Shaping a minibinder for a Sutterella nitroreductase domain protein

Our target is a nitroreductase domain-containing protein from Sutterella. The site is a mostly helical surface with neighbouring loops, where aromatic side chains lie among alanines and polar or charged residues.

Here is the target sequence, which may be one domain of the protein: MNSMLELVKHRYTAKRYDVNKPISDETLNDLLEVLRLSPSSVNIQPWHFYALKTKEALHAIRPAVKDFNLERTEHAPVIIVFAIEKHLDDAYVHRLMAQEAADGRFRGQFADPEFAAKLEAFRCASVKAYCSGADRGECWAANQCHIALGFLLLAAAGMGVDATTLGGMHFEKVDEILGLAAKGQKSVMACALGYRSSDDWNADAPKSRFPLDAVATIL

We start from this 63-residue helical minibinder: MTDAERRAEARARGERVAAEQIEETGVPRTPEVSEQLSDLLEWVIFVNPSERSIRAAKRLAFD

A model of the two together, with the target as the first chain:
Amino acid sequence: MNSMLELVKHRYTAKRYDVNKPISDETLNDLLEVLRLSPSSVNIQPWHFYALKTKEALHAIRPAVKDFNLERTEHAPVIIVFAIEKHLDDAYVHRLMAQEAADGRFRGQFADPEFAAKLEAFRCASVKAYCSGADRGECWAANQCHIALGFLLLAAAGMGVDATTLGGMHFEKVDEILGLAAKGQKSVMACALGYRSSDDWNADAPKSRFPLDAVATIL
Amino acid sequence: MTDAERRAEARARGERVAAEQIEETGVPRTPEVSEQLSDLLEWVIFVNPSERSIRAAKRLAFD
């Protein structure tokens, strides 16, 4: 049996967390590393992850939590807020290119500065094109954050960490509480992380999915 | 072949490869995207026209 398939089969959306089980700093840092290493369209990485782990931070976010999420967000030791970067401009692309160069991506003929300049011009044009619609690329950036969310959910399962994707938040209020507008950012999703309580009622619910042939076609 | 002839061939091939890549990757087609990718690929092909070189450049551009 594929070990990744077993994780996907057995993980579930936790609904109740054990308040006596914190997440270790090592485990949290590993999960943040997973988020950092997530792939994105043109490697744009248009995200900033906020790990709320202190009692003060977790309490401060409560006004943004819809009623049905209050217990789980109160009891989970960590909430990750996924924010997008709203200003994916030429300066942003330049920083991305510099990081790619520092990571050794441009070797041989591709170490030529003329290649770097032409690649950057293309990347700037591409990002500008993705951001040219009425929402200025916010949907495109949010799509990338959902790729990172998928990586987080699977990696958490592999580390024995339970998770709850939190769409039931007032994200405009999250932005206010965290001061995201002043940072050129906007929240788009959140995820609670922790360890299920023994009385989590969702642990025994059978997983339900459409049959494979209803959702996948091999061509 | 002269450098001028090699440059002309690189330009023509770069434009074809750019058009194919924009269609295949789904990056939004704008005049600027088409122009900059064509210029990038023309340079790459002029320097080294091998298929391996072109594939590597495409990976760096889109990956």

Every structure and every change in binding here is computed, and none is measured. Each variant is built on the best design so far, which we call the parent. Mutations are always in the binder, and the residues they touch are the target's.

1. We begin with Val27Leu/Trp43Arg/Ala61Tyr. Loop residue Val27 touches the target's Ser126 and Tyr130, and Ala61 in helix 3 meets Phe122. Trp43 in helix 2 lies against Asp112, Glu114, Phe115 and Lys118, hydrogen-bonding to Glu114. Placed in the parent, these mutations shift predicted binding very unfavorably. No reliable pose emerges, so lost aromatic packing and crowding at position 61 are only possible explanations.

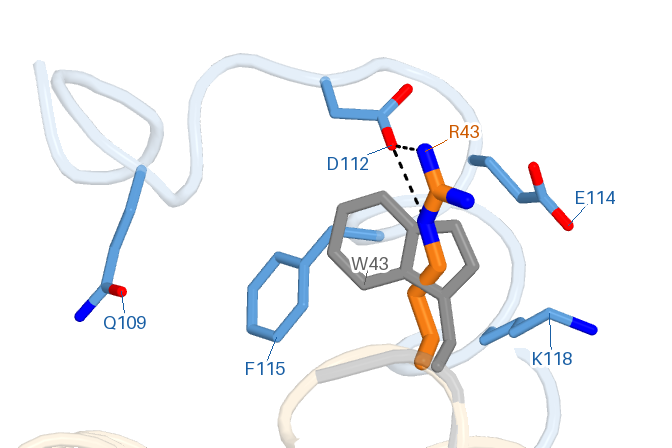
Trp43Arg near target Asp112, Glu114, Phe115 and Lys118, with the old side chain gray, the new one orange and the target's residues blue. Dashes in these pictures mark polar contacts in a single prediction; the discussion ignores those that don't recur across predictions.

2. Next comes Glu9Ile/Asn48Asp/Arg52Glu. Loop residue Asn48 hydrogen-bonds to target Gln109, while Glu9 in helix 1 and Arg52 in helix 3 make no lasting contact. Modelled engagement of the target stays about the same, and we keep the parent. Asp48 only grazes Gln109, and the other positions remain off the interface.

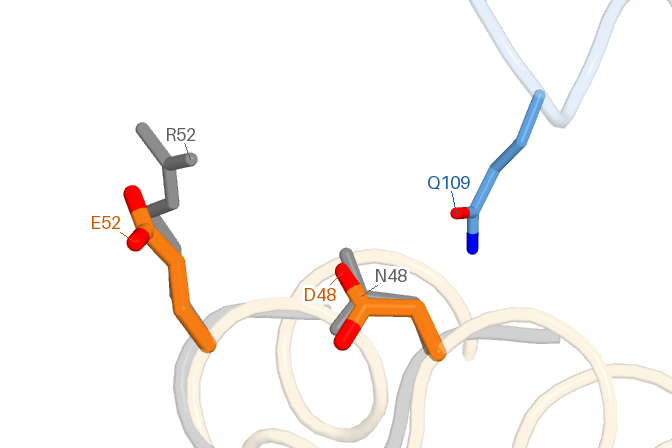
Asn48Asp and Arg52Glu, with target Gln109.

3. Glu24Asp/Trp43Phe/Asn48Asp changes a noncontacting helix 1 residue, the tryptophan bonded to target Glu114 and the asparagine bonded to Gln109. In silico it looks like a wash, so the parent stays. Both hydrogen bonds disappear, but Phe43 keeps the tryptophan's neighbours, suggesting that an aromatic ring does much of the work there.

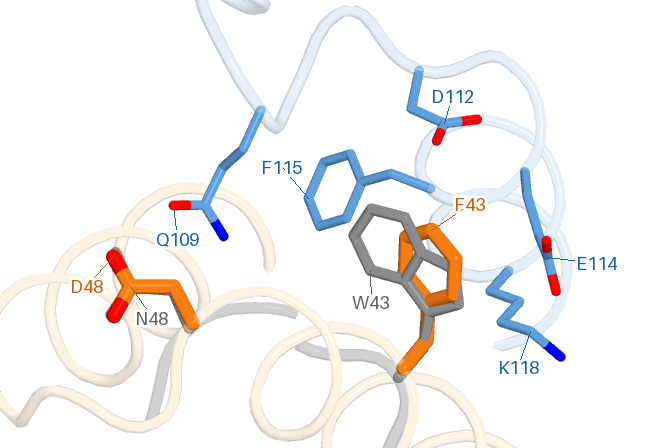
Trp43Phe and Asn48Asp, with target Gln109, Glu114, Phe115 and Lys118.

4. Now take Asn48Asp alone, again replacing the partner of target Gln109. When you put it into the binder, predicted affinity rises, and we have a new parent. Asp48 scarcely reaches Gln109, and binder Gln36 loses target Ala125, so the contacts don't explain the gain. The added negative charge may help, and the accompanying mutations may have masked that earlier.

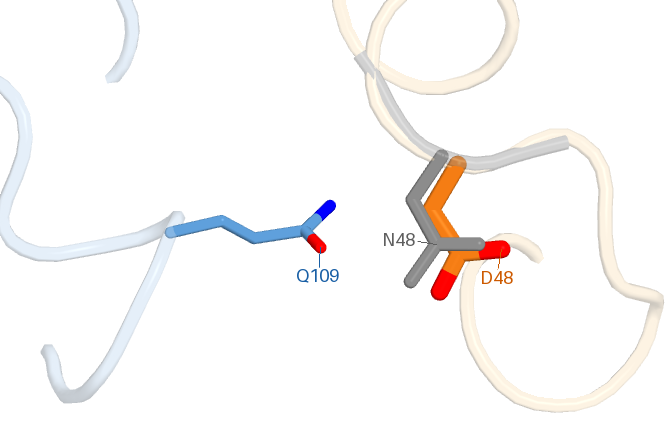
Asn48Asp beside target Gln109.

5. We turn to Gln36Arg in helix 2, where glutamine rests on target Ala121 and Phe122. Computed binding holds, and the parent is retained. The longer arginine also reaches Ala125, apparently too small an addition to matter alone.

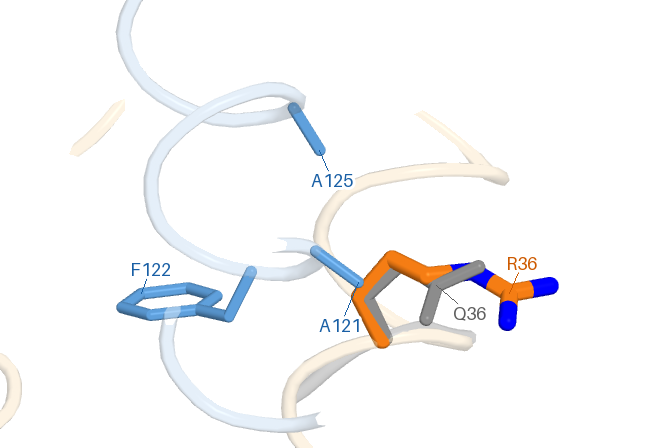
Gln36Arg with target Ala121, Phe122 and Ala125.

6. Ala19Glu/Val27Ile/Gln36Arg combines that mutation with changes to a noncontacting helix 1 alanine and the loop valine on target Ser126 and Tyr130. Of parent and variant, the better predicted binder is the variant, and all three mutations carry forward. Ile27 keeps the valine's partners and adds Phe122, Arg36 reaches Ala125, and Glu19 makes no steady contact. Isoleucine's extra carbon plausibly fills space beside the aromatic rings, though its effect isn't isolated.

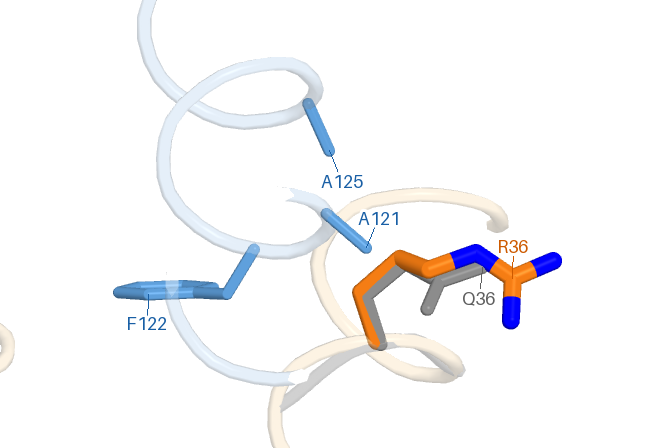
Gln36Arg in this variant, with target Ala121, Phe122 and Ala125.

7. Glu19Asp/Arg36Gln/Asp48Asn shortens the noncontacting glutamate and reverts both the arginine over target Ala121, Phe122 and Ala125 and the aspartate near Gln109. Predicted binding shifts unfavorably, so we keep the parent. Gln36 retains the arginine's partners, and Asn48 regains its hydrogen bond. Losing Asp48 is the likeliest cost, given its benefit alone.

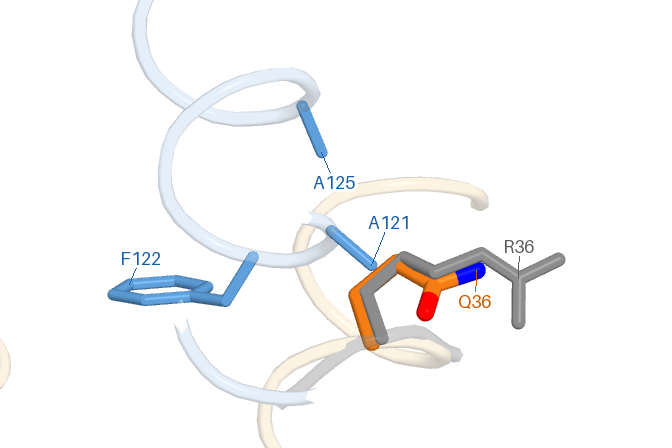
Arg36Gln with target Ala121, Phe122 and Ala125.

8. Consider Pro28Phe/Leu40Met/Leu60Tyr. Loop residue Pro28 sits on target Ala129 and Tyr130, and Leu40 in helix 2 on Phe115, Lys118 and Leu119. Leu60 in helix 3 nestles among Arg105, Phe106, Phe110 and Phe115. Modelled engagement wanes, and the variant is dropped. The new residues keep those partners, Tyr60 hydrogen-bonds to the target backbone at Arg105 and Arg107, and binder Val44 gains Phe110. However, binder Ile27 loses Ser126 and binder Val47 loses Gln109, so the larger side chains may disturb the fit elsewhere.

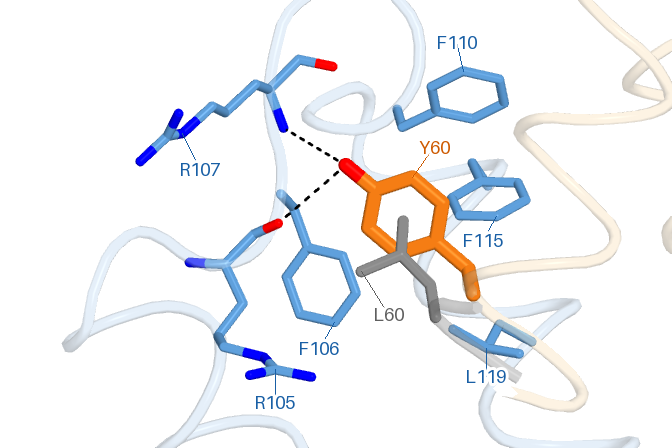
Leu60Tyr among target Arg105, Phe106, Arg107, Phe110 and Phe115.

9. Leu37Met/Ala57Thr/Leu60Met alters a helix 2 leucine on target Phe122, a helix 3 alanine on Phe110 and the leucine in the phenylalanine cluster. Checked in silico, it looks like a severe downgrade and is set aside. No dependable bound arrangement is found. Perhaps the branched, polar threonine fits poorly against Phe110, or the flexible methionines pack less snugly.

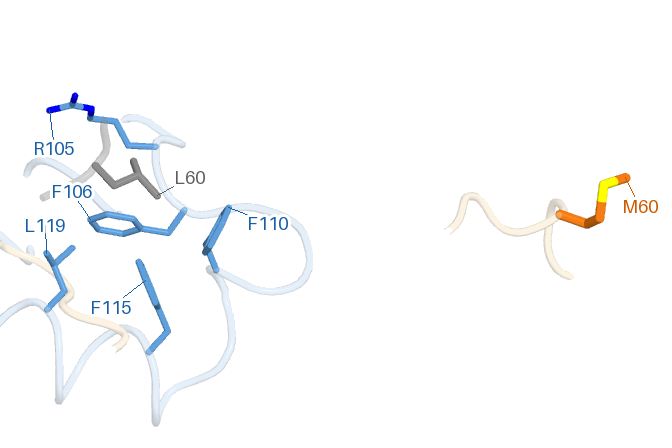
Leu60Met overlaid on the parent's pose, with target Arg105, Phe106, Phe110 and Phe115.

10. Glu20Arg/Gln21Leu/Arg52Glu changes two positions in helix 1 and one in helix 3, none in steady contact with the target. With these in the binder, predicted affinity rises, and this becomes the parent. The new side chains make no steady contact either, leaving the gain unexplained. Helix stability or charge distribution could contribute.

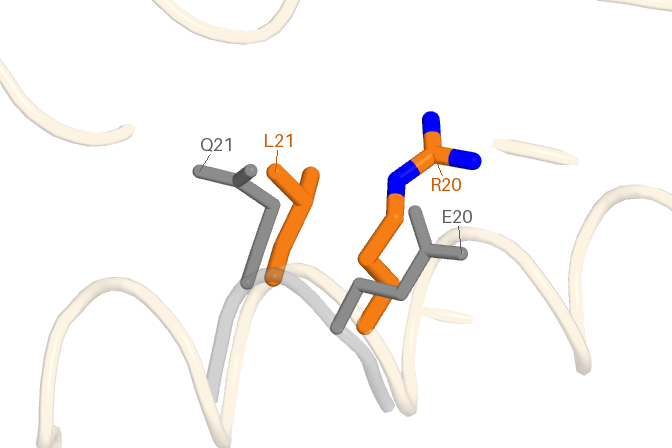
Glu20Arg and Gln21Leu, with no target residue near enough to draw.

11. Our next case is Val33Ile/Arg36Tyr/Asp48Asn. Val33 in helix 2 touches target Ala125, Arg36 covers Ala121, Phe122 and Ala125, and Asp48 brushes Gln109. Computed binding worsens, and the parent stands. Ile33 adds Ser126, Tyr36 keeps the same partners, and Asn48 bonds to Gln109. Meanwhile binder Thr30 loses Ala129, and binder Glu32 loses Ala125 and its salt bridge to Lys128. Added bulk may displace this stretch, and removing Asp48 probably costs something too.

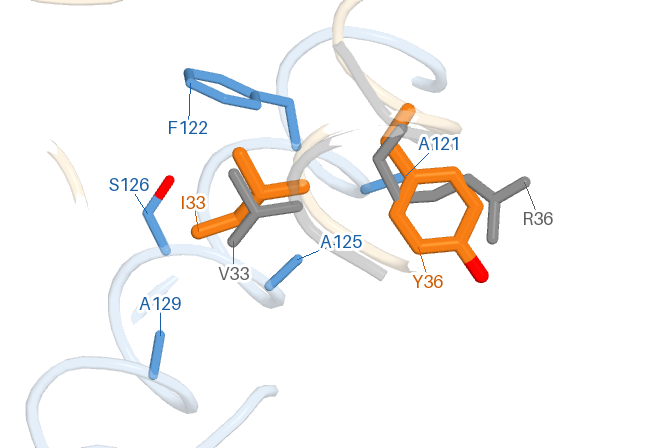
Arg36Tyr and Val33Ile, with target Ala121, Phe122, Ala125 and Ser126.

12. In Asp39Trp/Ala56Leu/Leu60Arg, we replace a helix 2 aspartate that skims target Lys118, a helix 3 alanine on Phe110 and the leucine among the phenylalanines. Of the two designs, the parent is by far the better predicted binder. The variant cannot be placed with confidence. Burying a positive charge among aromatic rings near target Arg105 is a plausible problem, as is the extra bulk at positions 39 and 56.

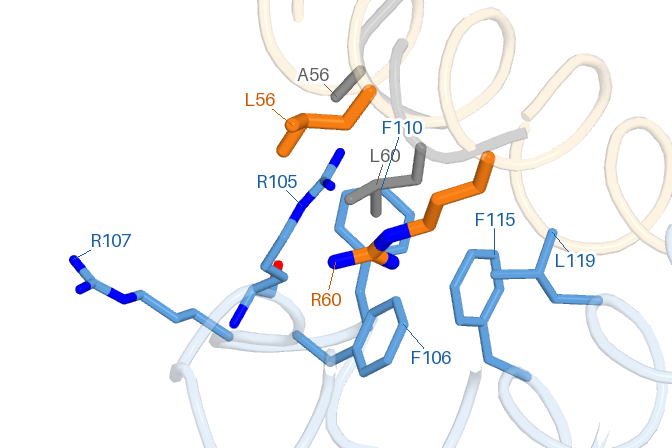
Leu60Arg and Ala56Leu overlaid on the parent's pose, with target Arg105, Phe106, Phe110 and Phe115.

13. Pro28Ile/Arg36Phe/Leu40Glu replaces the proline on target Ala129 and Tyr130, the arginine around Phe122, and the leucine on Phe115, Lys118 and Leu119. Expected binding shifts sharply for the worse, and the parent remains. There is no trustworthy pose to inspect, but glutamate would put a charge against greasy Phe115 and Leu119, a penalty that nearby Lys118 may not repay.

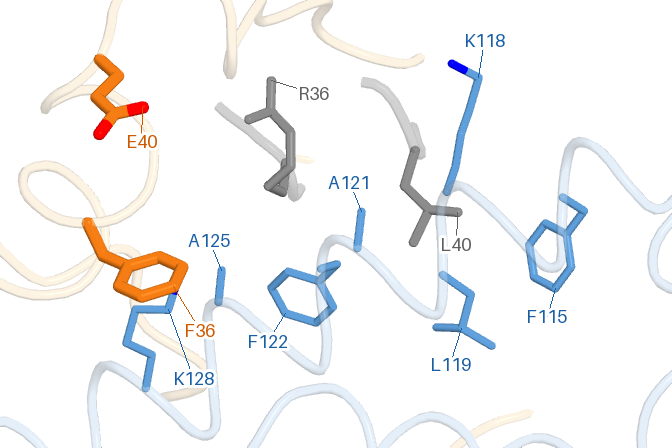
Arg36Phe and Leu40Glu overlaid on the parent's pose, with target Phe115, Lys118, Leu119 and Phe122.

14. Glu32Gln/Leu60Ala/Ala61Leu changes the helix 2 glutamate that touches target Ala125 and pairs with Lys128, the leucine in the aromatic cluster, and the alanine on Phe122. Modelled engagement falls steeply, and we keep the parent. Gln32 loses the salt bridge and hardly meets Ala125, Ala60 reaches only Phe110, and Leu61 gains no new partner. Binder Val47 and Ser53 also let go of target Gln109. A cavity at position 60 and the missing charge pair probably both contribute.

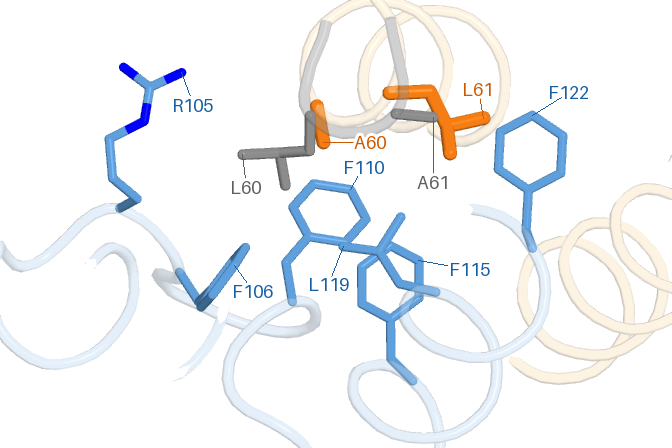
Leu60Ala and Ala61Leu, with target Phe106, Phe110, Phe115 and Phe122.

15. Phe62Trp enlarges a helix 3 ring that leans on target Phe122. In silico it comes out about even and isn't adopted. Trp62 keeps Phe122, binder Leu40 now touches it too, and binder Asp63 gains a backbone hydrogen bond to Arg105, while binder Thr30 loses Ala129. The larger ring seems to be accommodated through adjustments that roughly cancel.

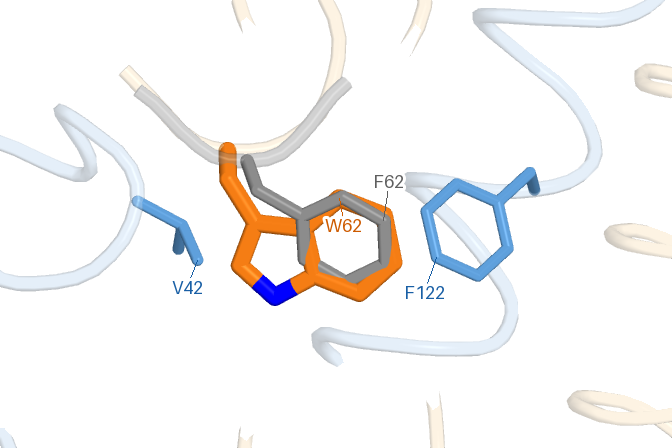
Phe62Trp with target Val42 and Phe122.

16. Pro28His/Asp48Thr/Ala57Val changes the proline on target Ala129 and Tyr130, the aspartate near Gln109 and the alanine on Phe110. When you put these in, predicted affinity drops a long way, and the parent stays. Thr48 rests on Gln109, but binder Val47 loses it, and both His28 and binder Ile27 lose Tyr130. Val57 only grazes Phe110 and Phe115. As with threonine earlier, a branched residue at 57 may be too large, though neither was tested alone.

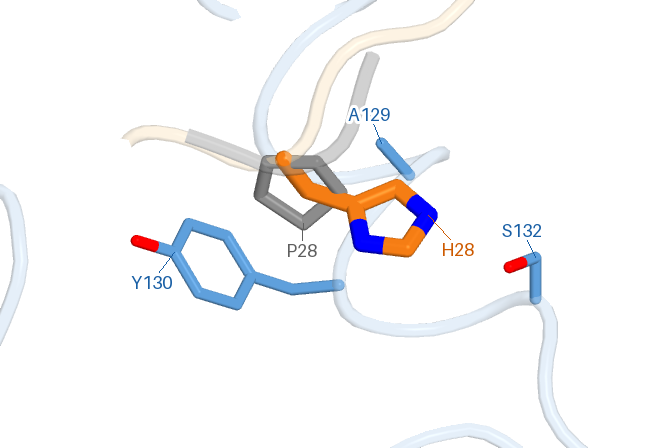
Pro28His with target Ala129, Tyr130 and Ser132.

The best design overall is variant 10, carrying Ala19Glu/Glu20Arg/Gln21Leu/Val27Ile/Gln36Arg/Asn48Asp/Arg52Glu. It is predicted to bind far better than the starting design, and its interface is modelled with confidence.

Its sequence is: MTDAERRAEARARGERVAERLIEETGIPRTPEVSERLSDLLEWVIFVDPSEESIRAAKRLAFD

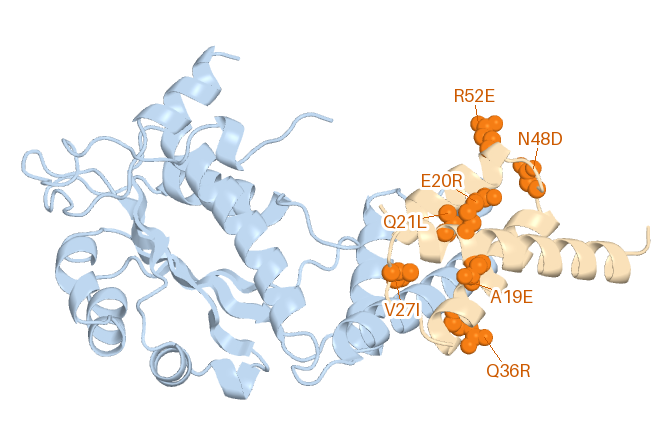
The whole final complex, with the target pale blue, the binder pale orange and the side chains that differ from the start as orange spheres.

So what does this target want? The predictions favor a closely fitted nonpolar face over its phenylalanines. In the binder, that means Leu60 in the cluster of target Phe106, Phe110 and Phe115, Leu40 and Val44 against Phe115, and Leu37 against Phe122. They favor small alanines at binder positions 56, 57 and 61, and aromatic rings at 43 and 62, where phenylalanine and tryptophan both appear tolerated.

Around that core, they favor binder Ile27 and Pro28 against target Tyr130, Glu32 paired with target Lys128, and Ser53 bonded to target Gln109. At binder position 48, aspartate outperforms asparagine despite giving up a hydrogen bond, while glutamine and arginine do about equally well at 36. Positions away from the interface can help as well.

The changes to avoid, judging from mutations made in groups, are charges at binder positions 40, 43 or 60, extra bulk at the interface alanines, and replacement of Pro28 or Leu60.